User: The target is a DUF2277 domain-containing protein, possibly just one domain of it. What site does the minibinder cover?

Target: MCRNIKPLFNFDPPATDEEVRDAALQFVRKLSGTTKPSERNEAAFERAVDSIAACARELLDALETSQPPRNREEVAARARERSAMRFA

Starting binder: MMKKKIKKISEEELRELVNEELAEFVSSILGGGGIDNGTRDKLERLFRKLAEEAFSSIKEIFEAEEEEEEE

A model of the two together, with the target as the first chain:
Amino acid sequence: MCRNIKPLFNFDPPATDEEVRDAALQFVRKLSGTTKPSERNEAAFERAVDSIAACARELLDALETSQPPRNREEVAARARERSAMRFA
Amino acid sequence: MMKKKIKKISEEELRELVNEELAEFVSSILGGGGIDNGTRDKLERLFRKLAEEAFSSIKEIFEAEEEEEEE
């Protein structure tokens, strides 16, 4: 299970713009193969992150669920519990 | 010794890569949150919109890198 991006959907409080942008940033880094943009392509990199973040926010806002909002602390605790399986 | 530079990625290859990574991205941000079946059409439409934006944006990054290619 490759989960480098934390869940954002259906939380209370809702995902912040910063959380959404951080997820978009990780996606752009992975897809471009660039962890740190050069000075000359920094503008293109920033535009990609902003555009993808905007679309991701639109997706998160438009989707509906009948399930109650999730608790960030509870989800994080379950993720830590699963990750406690040793890599070795 | 093989240089790490380059493979010129075709537009088709980039689109396939974008779609694959985007599906994983969307799955991750949903995080098993469970969406209503009535919103599945919205998810598909918004996924395609996001895929177009991601493809365009990533292509722009690669094009900027090509223009900066050193001698």

Model: Its two helices lie against a largely hydrophobic helical surface edged with charged residues, while its connecting loop meets a target loop. All structures and binding effects described here are computed predictions rather than measurements.

User: What happens with binder edits M to S at position 1, S to R at 28 and E to Q at 71?

Model: Of these, only S28 has a steady partner, target I5. The candidate is superior by the score and becomes the incumbent. R28 keeps I5 and hydrogen-bonds to target C2's backbone, Q71 bonds to target R40, and S1 stays free. Either new bond might contribute.

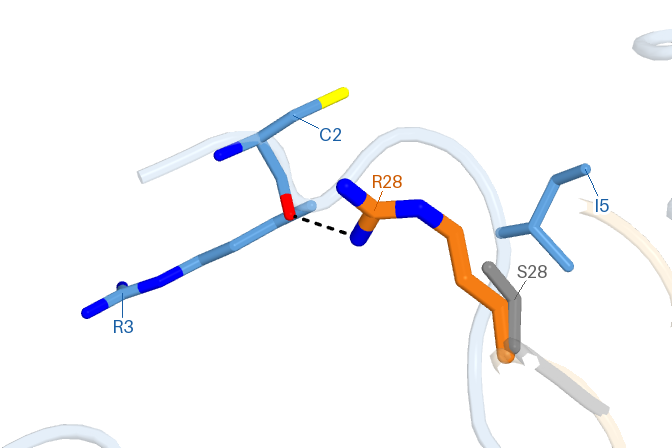
S to R at 28 appears near target C2 and I5, with the old side chain gray, the new orange and target residues blue. Each close-up shows one of several predicted models, with close polar atoms joined by dashes; the description keeps to bonds found in a majority of the models.

User: And L to D at position 30 with G to W at 32?

Model: L30 rests against target F9 and L63, its backbone bonding to R70, which G32 grazes. This candidate is strongly disfavored by the calculation. No reliable pose emerges, though burying a charge or losing a flexible glycine could be responsible.

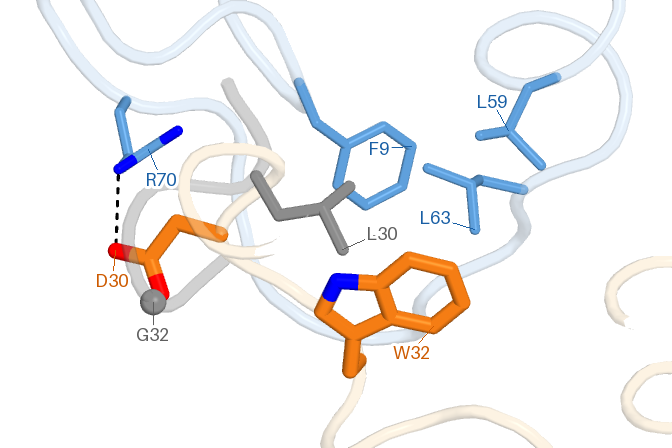
L to D at 30 and G to W at 32 appear beside target F9, L63 and R70.

User: What about R to K at position 28 and I to V at 61?

Model: R28 contacts target C2 and I5; I61 meets target S32, A44, F45 and A48. The score is essentially unchanged, so the incumbent stays. K28 lacks the C2 hydrogen bond and V61 reaches only A44, suggesting the lost contacts are dispensable.

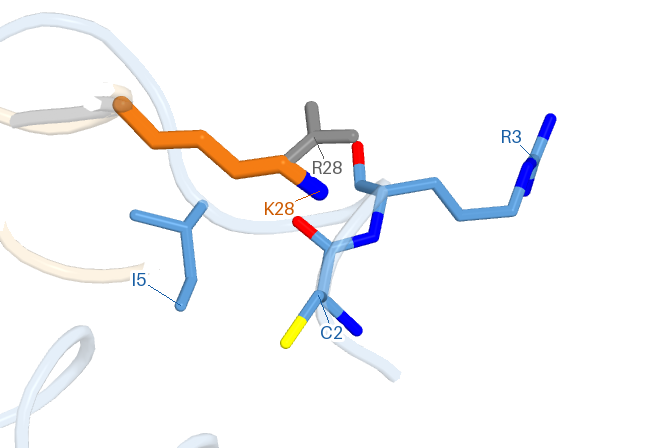
R to K at 28 is shown with target C2 and I5.

User: K to R at position 49, E to Y at 60 and E to L at 65?

Model: K49 and E60 form salt bridges with target E58 and R47; E65 hydrogen-bonds to target T34 and N41. The calculation has no preference, leaving the incumbent. R49 preserves its bridge, Y60 hydrogen-bonds to R47, and L65 makes only glancing contact, so the exchanges may balance.

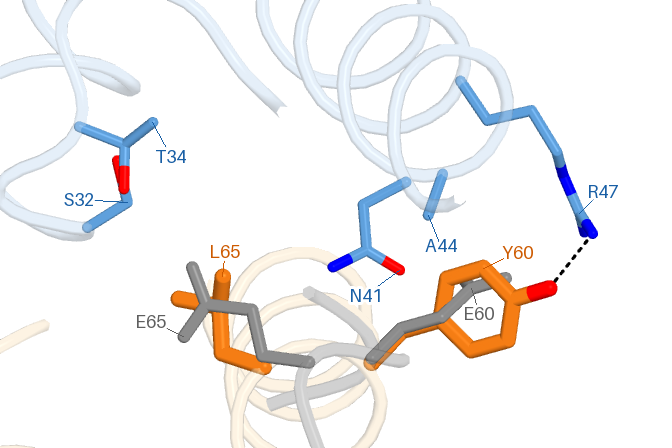
E to L at 65 and E to Y at 60 face target T34, N41 and R47.

User: T to K at position 39 and E to W at 60?

Model: T39 touches target E64, while E60 meets target A44 and R47. A weaker binder is expected. K39 gains a salt bridge to E64, but W60 offers R47 only packing, and binder D36 loses its backbone bond to E64. Those losses may outweigh the gain.

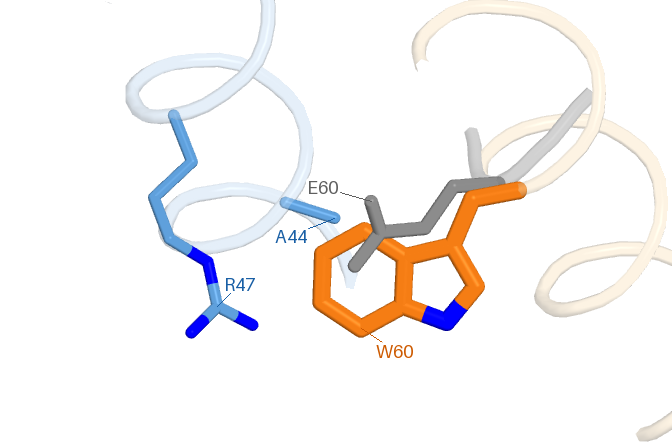
E to W at 60 sits beside target A44 and R47.

User: T to S at position 39 and L to F at 50?

Model: T39 leans on target E64, and L50 on target I52 and C55. The calculation favors this candidate, and both edits carry forward. S39 hydrogen-bonds to E64's backbone, while F50 also reaches target A56, plausibly filling the hydrophobic patch more fully. Their contributions cannot be separated.

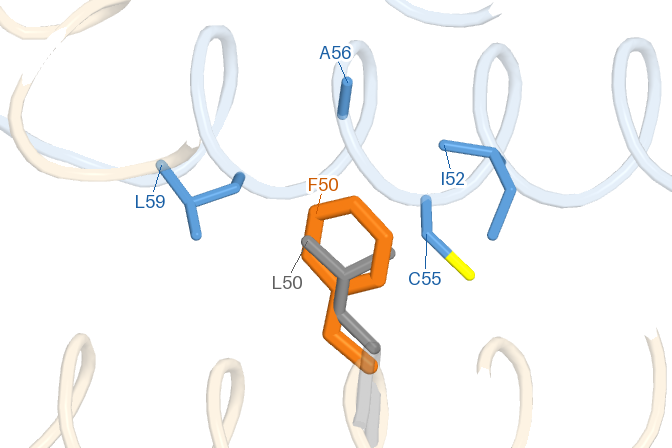
L to F at 50 appears among target I52, C55 and A56.

User: D to T at position 36, in the loop?

Model: D36 pairs backbones with target E64, near its like charge, touches T65 and hydrogen-bonds to S66. The candidate is level by the score and is not kept. T36 retains the pairing; relief from repulsion may offset losing S66.

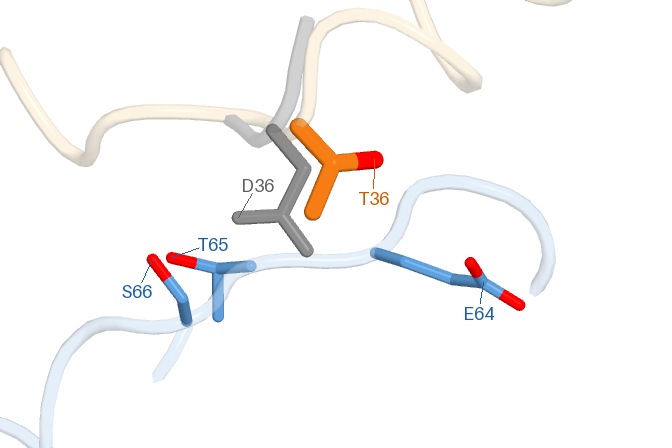
D to T at 36 is drawn with target E64, T65 and S66.

User: D to S at position 36 instead?

Model: D36 again starts against target E64, T65 and S66. Predicted binding is similar, so aspartate remains. S36 bonds only to E64's backbone, suggesting that main-chain pairing matters more than the side chain.

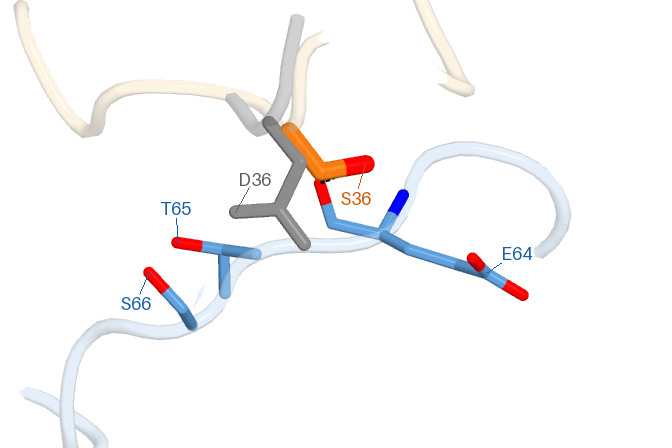
D to S at 36 lies alongside target E64, T65 and S66.

User: E to N at position 21, S to D at 39 and A to Q at 54?

Model: E21 salt-bridges target K30, S39 bonds to target E64, and A54 touches target F27. The candidate is far inferior by the score. N21 loses the bridge, D39 keeps its bond but brings negative charge near E64, and Q54 meets target S51, I52 and C55. Binder D36's backbone pairing also disappears. Poorer electrostatics and crowding are both plausible.

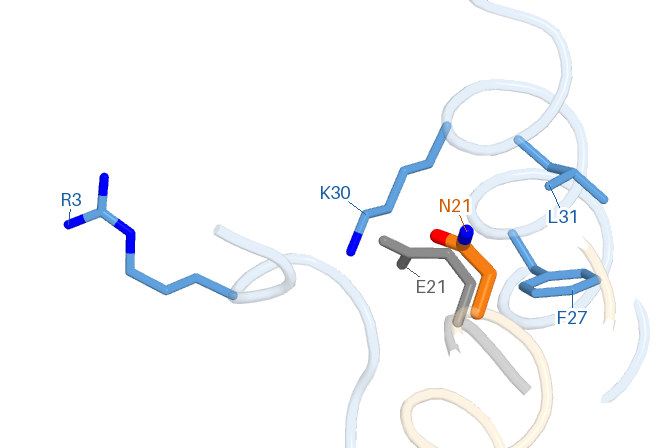
E to N at 21 appears near target F27, K30 and L31.

User: E to M at position 65?

Model: E65, late in the second helix, hydrogen-bonds to target T34. This candidate is expected to be a stronger binder and becomes the incumbent. M65 merely brushes target S32, T34 and N41, while binder E68 gains a bond to N41. The benefit may be indirect; methionine's own contacts hardly explain it.

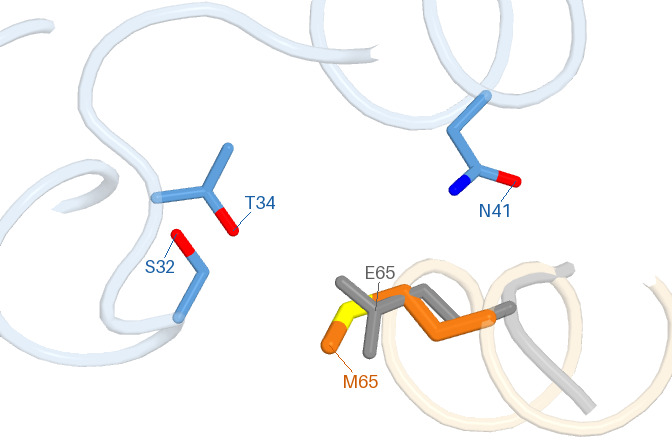
E to M at 65 is shown beside target S32, T34 and N41.

User: K to F at position 3, G to P at 34 and D to T at 36?

Model: K3 grazes target G33, G34's backbone bonds to target T65, and D36 spans target E64 to S66. The score barely moves, and the incumbent stands. F3 has no steady partner, P34 adds target Q67 and T36 drops S66, perhaps an even trade.

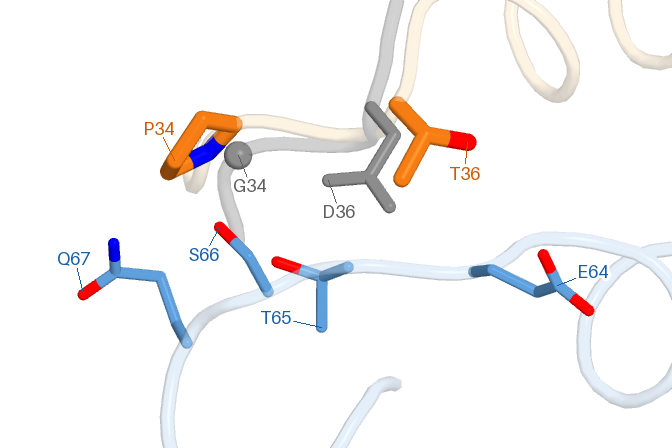
D to T at 36 and G to P at 34 border target E64 through Q67.

User: D to T at position 36 alone, on this incumbent?

Model: D36 still contacts target E64, T65 and S66. The calculation is again indifferent, and the edit is dropped. T36 loses S66 but keeps the backbone pairing, which apparently suffices.

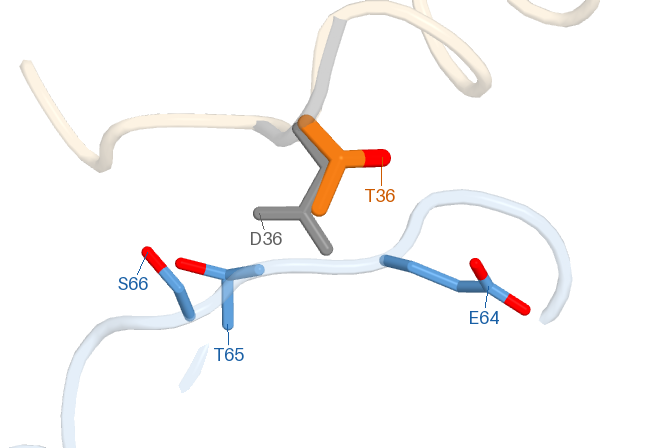
D to T at 36 faces target E64, T65 and S66.

User: F to Y at position 25 and I to V at 35?

Model: F25 nestles among target I5, A23, F27 and A56; I35 touches target F9 and L63. Comparable binding is expected, so neither edit stays. Y25 loses A56 but hydrogen-bonds to target A24's backbone, and V35 keeps both partners. Similar shapes probably preserve the fit.

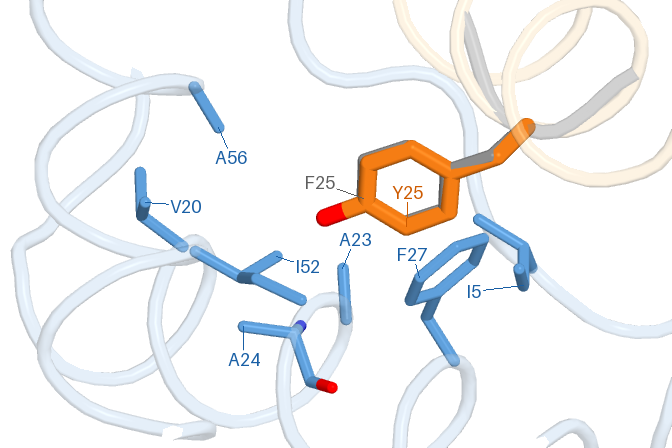
F to Y at 25 appears among target A23, A24 and F27.

User: F to K at position 50 and E to W at 53?

Model: F50 covers target I52, C55 and A56; E53 bonds to target S51 and touches C55. A much weaker binder is predicted. K50 abandons I52 and A56 for a salt bridge with target E58, while W53 only skims S51. The bridge seemingly cannot replace the lost packing and hydrogen bond.

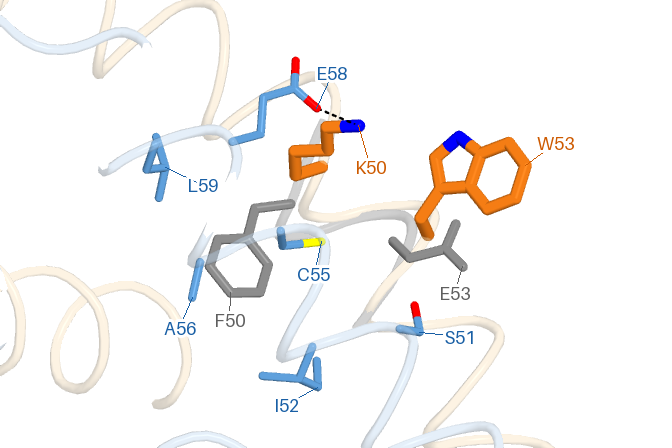
F to K at 50 and E to W at 53 flank target S51, C55 and E58.

User: F to Y at position 50, A to Q at 54 and E to M at 68?

Model: F50 occupies that same patch, A54 touches target F27 and I52, and E68 bonds to target S38 and N41. The calculation heavily disfavors this candidate. Y50 leaves I52 and A56 and bonds to target E58, Q54 bonds to target S51, and M68 loses both bonds. Polar groups may suit the patch poorly, though no edit is isolated.

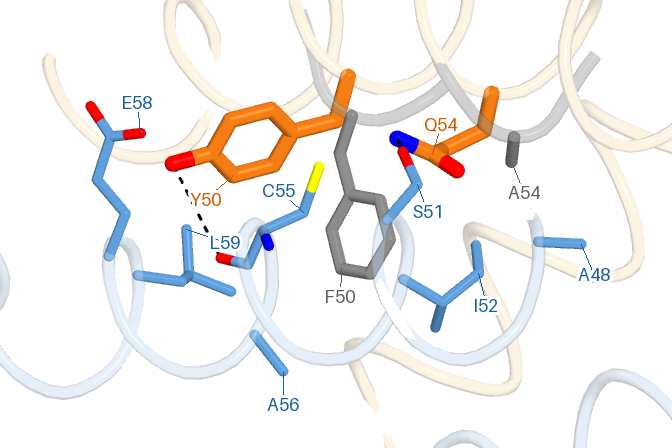
F to Y at 50 and A to Q at 54 appear with target S51, I52 and E58.

User: E to D at position 21, F to W at 25 and E to Q at 53?

Model: E21 bridges to target K30, F25 sits by target A23 and F27, and E53 bonds to target S51. The candidate is inferior by the score. D21 keeps the bridge, W25 adds target I52 and a bond to A23's backbone, and Q53 loses S51. That loss or tryptophan's bulk could be the cost.

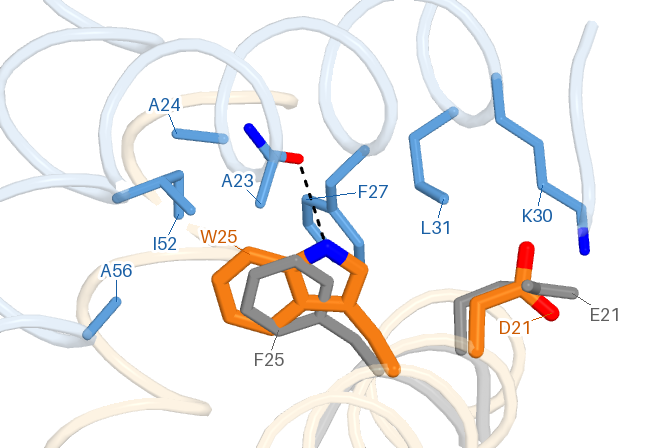
F to W at 25 and E to D at 21 are drawn near target A23, F27 and K30.

User: V to F at position 18, E to Q at 60 and F to Y at 62?

Model: V18 grazes target L31, E60 bridges to target R47, and F62 touches target S32. The calculation disfavors the combination. F18 contacts target F27, L31 and I52, Y62 bonds to L31's backbone, and Q60 only hydrogen-bonds to R47. Crowding may matter, since an earlier candidate loses that bridge without penalty.

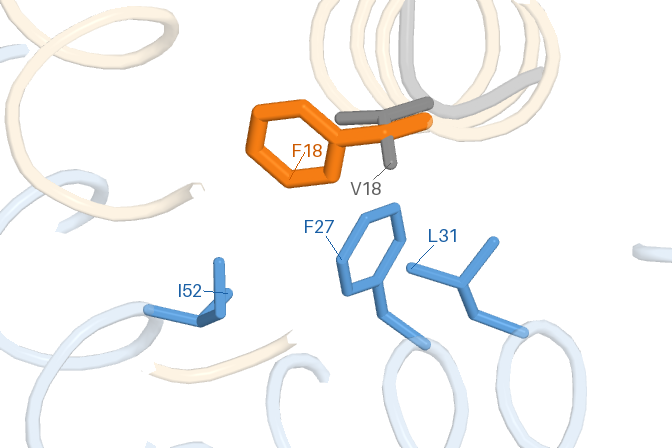
V to F at 18 sits near target F27, L31 and I52.

User: D to T at position 36 with I to V at 61?

Model: D36 lines target E64 to S66; I61 meets target S32, A44, F45 and A48. The candidate roughly ties by the score, and the incumbent remains. T36 gives up S66 and V61 retains only A44, again suggesting tolerant positions.

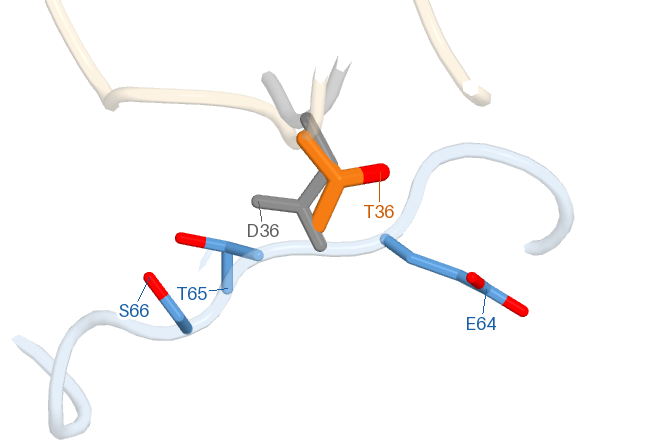
D to T at 36 appears against target E64, T65 and S66.

User: Which design is best overall?

Model: The incumbent carrying S1, R28, S39, F50, M65 and Q71 is far superior to the start by the score, with a confidently predicted interface.

Final binder: SMKKKIKKISEEELRELVNEELAEFVSRILGGGGIDNGSRDKLERLFRKFAEEAFSSIKEIFEAMEEEEEQ

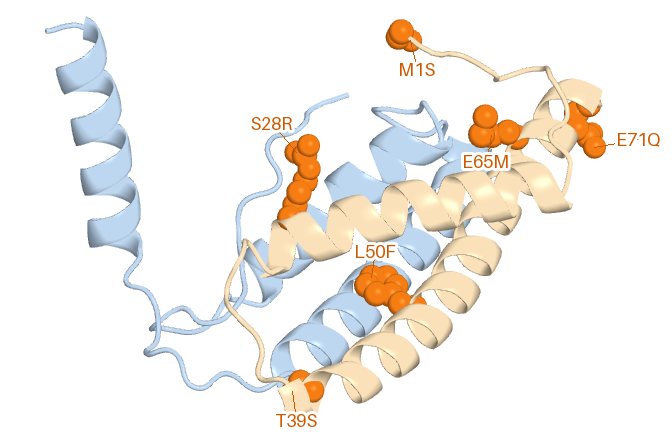
The whole complex shows the target pale blue, the binder pale orange and side chains differing from the start as orange spheres.

User: What does this target want from a binder?

Model: The predictions favor a hydrophobic center: binder F50 against target I52, C55 and A56, phenylalanine or tyrosine at 25, small alanine at 54, and L30 against target F9 and L63. Around it, they favor backbone pairing from binder 36 to target E64, serine at 39, an acid at 21 facing target K30, E53 beside target S51, and methionine at 65. Binder position 28 accepts arginine or lysine, 36 aspartate, serine or threonine, and 61 isoleucine or valine.

They discourage charge at binder 30 or 39, polar groups at 50 or 54, and added bulk such as phenylalanine at 18 or tryptophan at 25, although each warning rests on combined edits.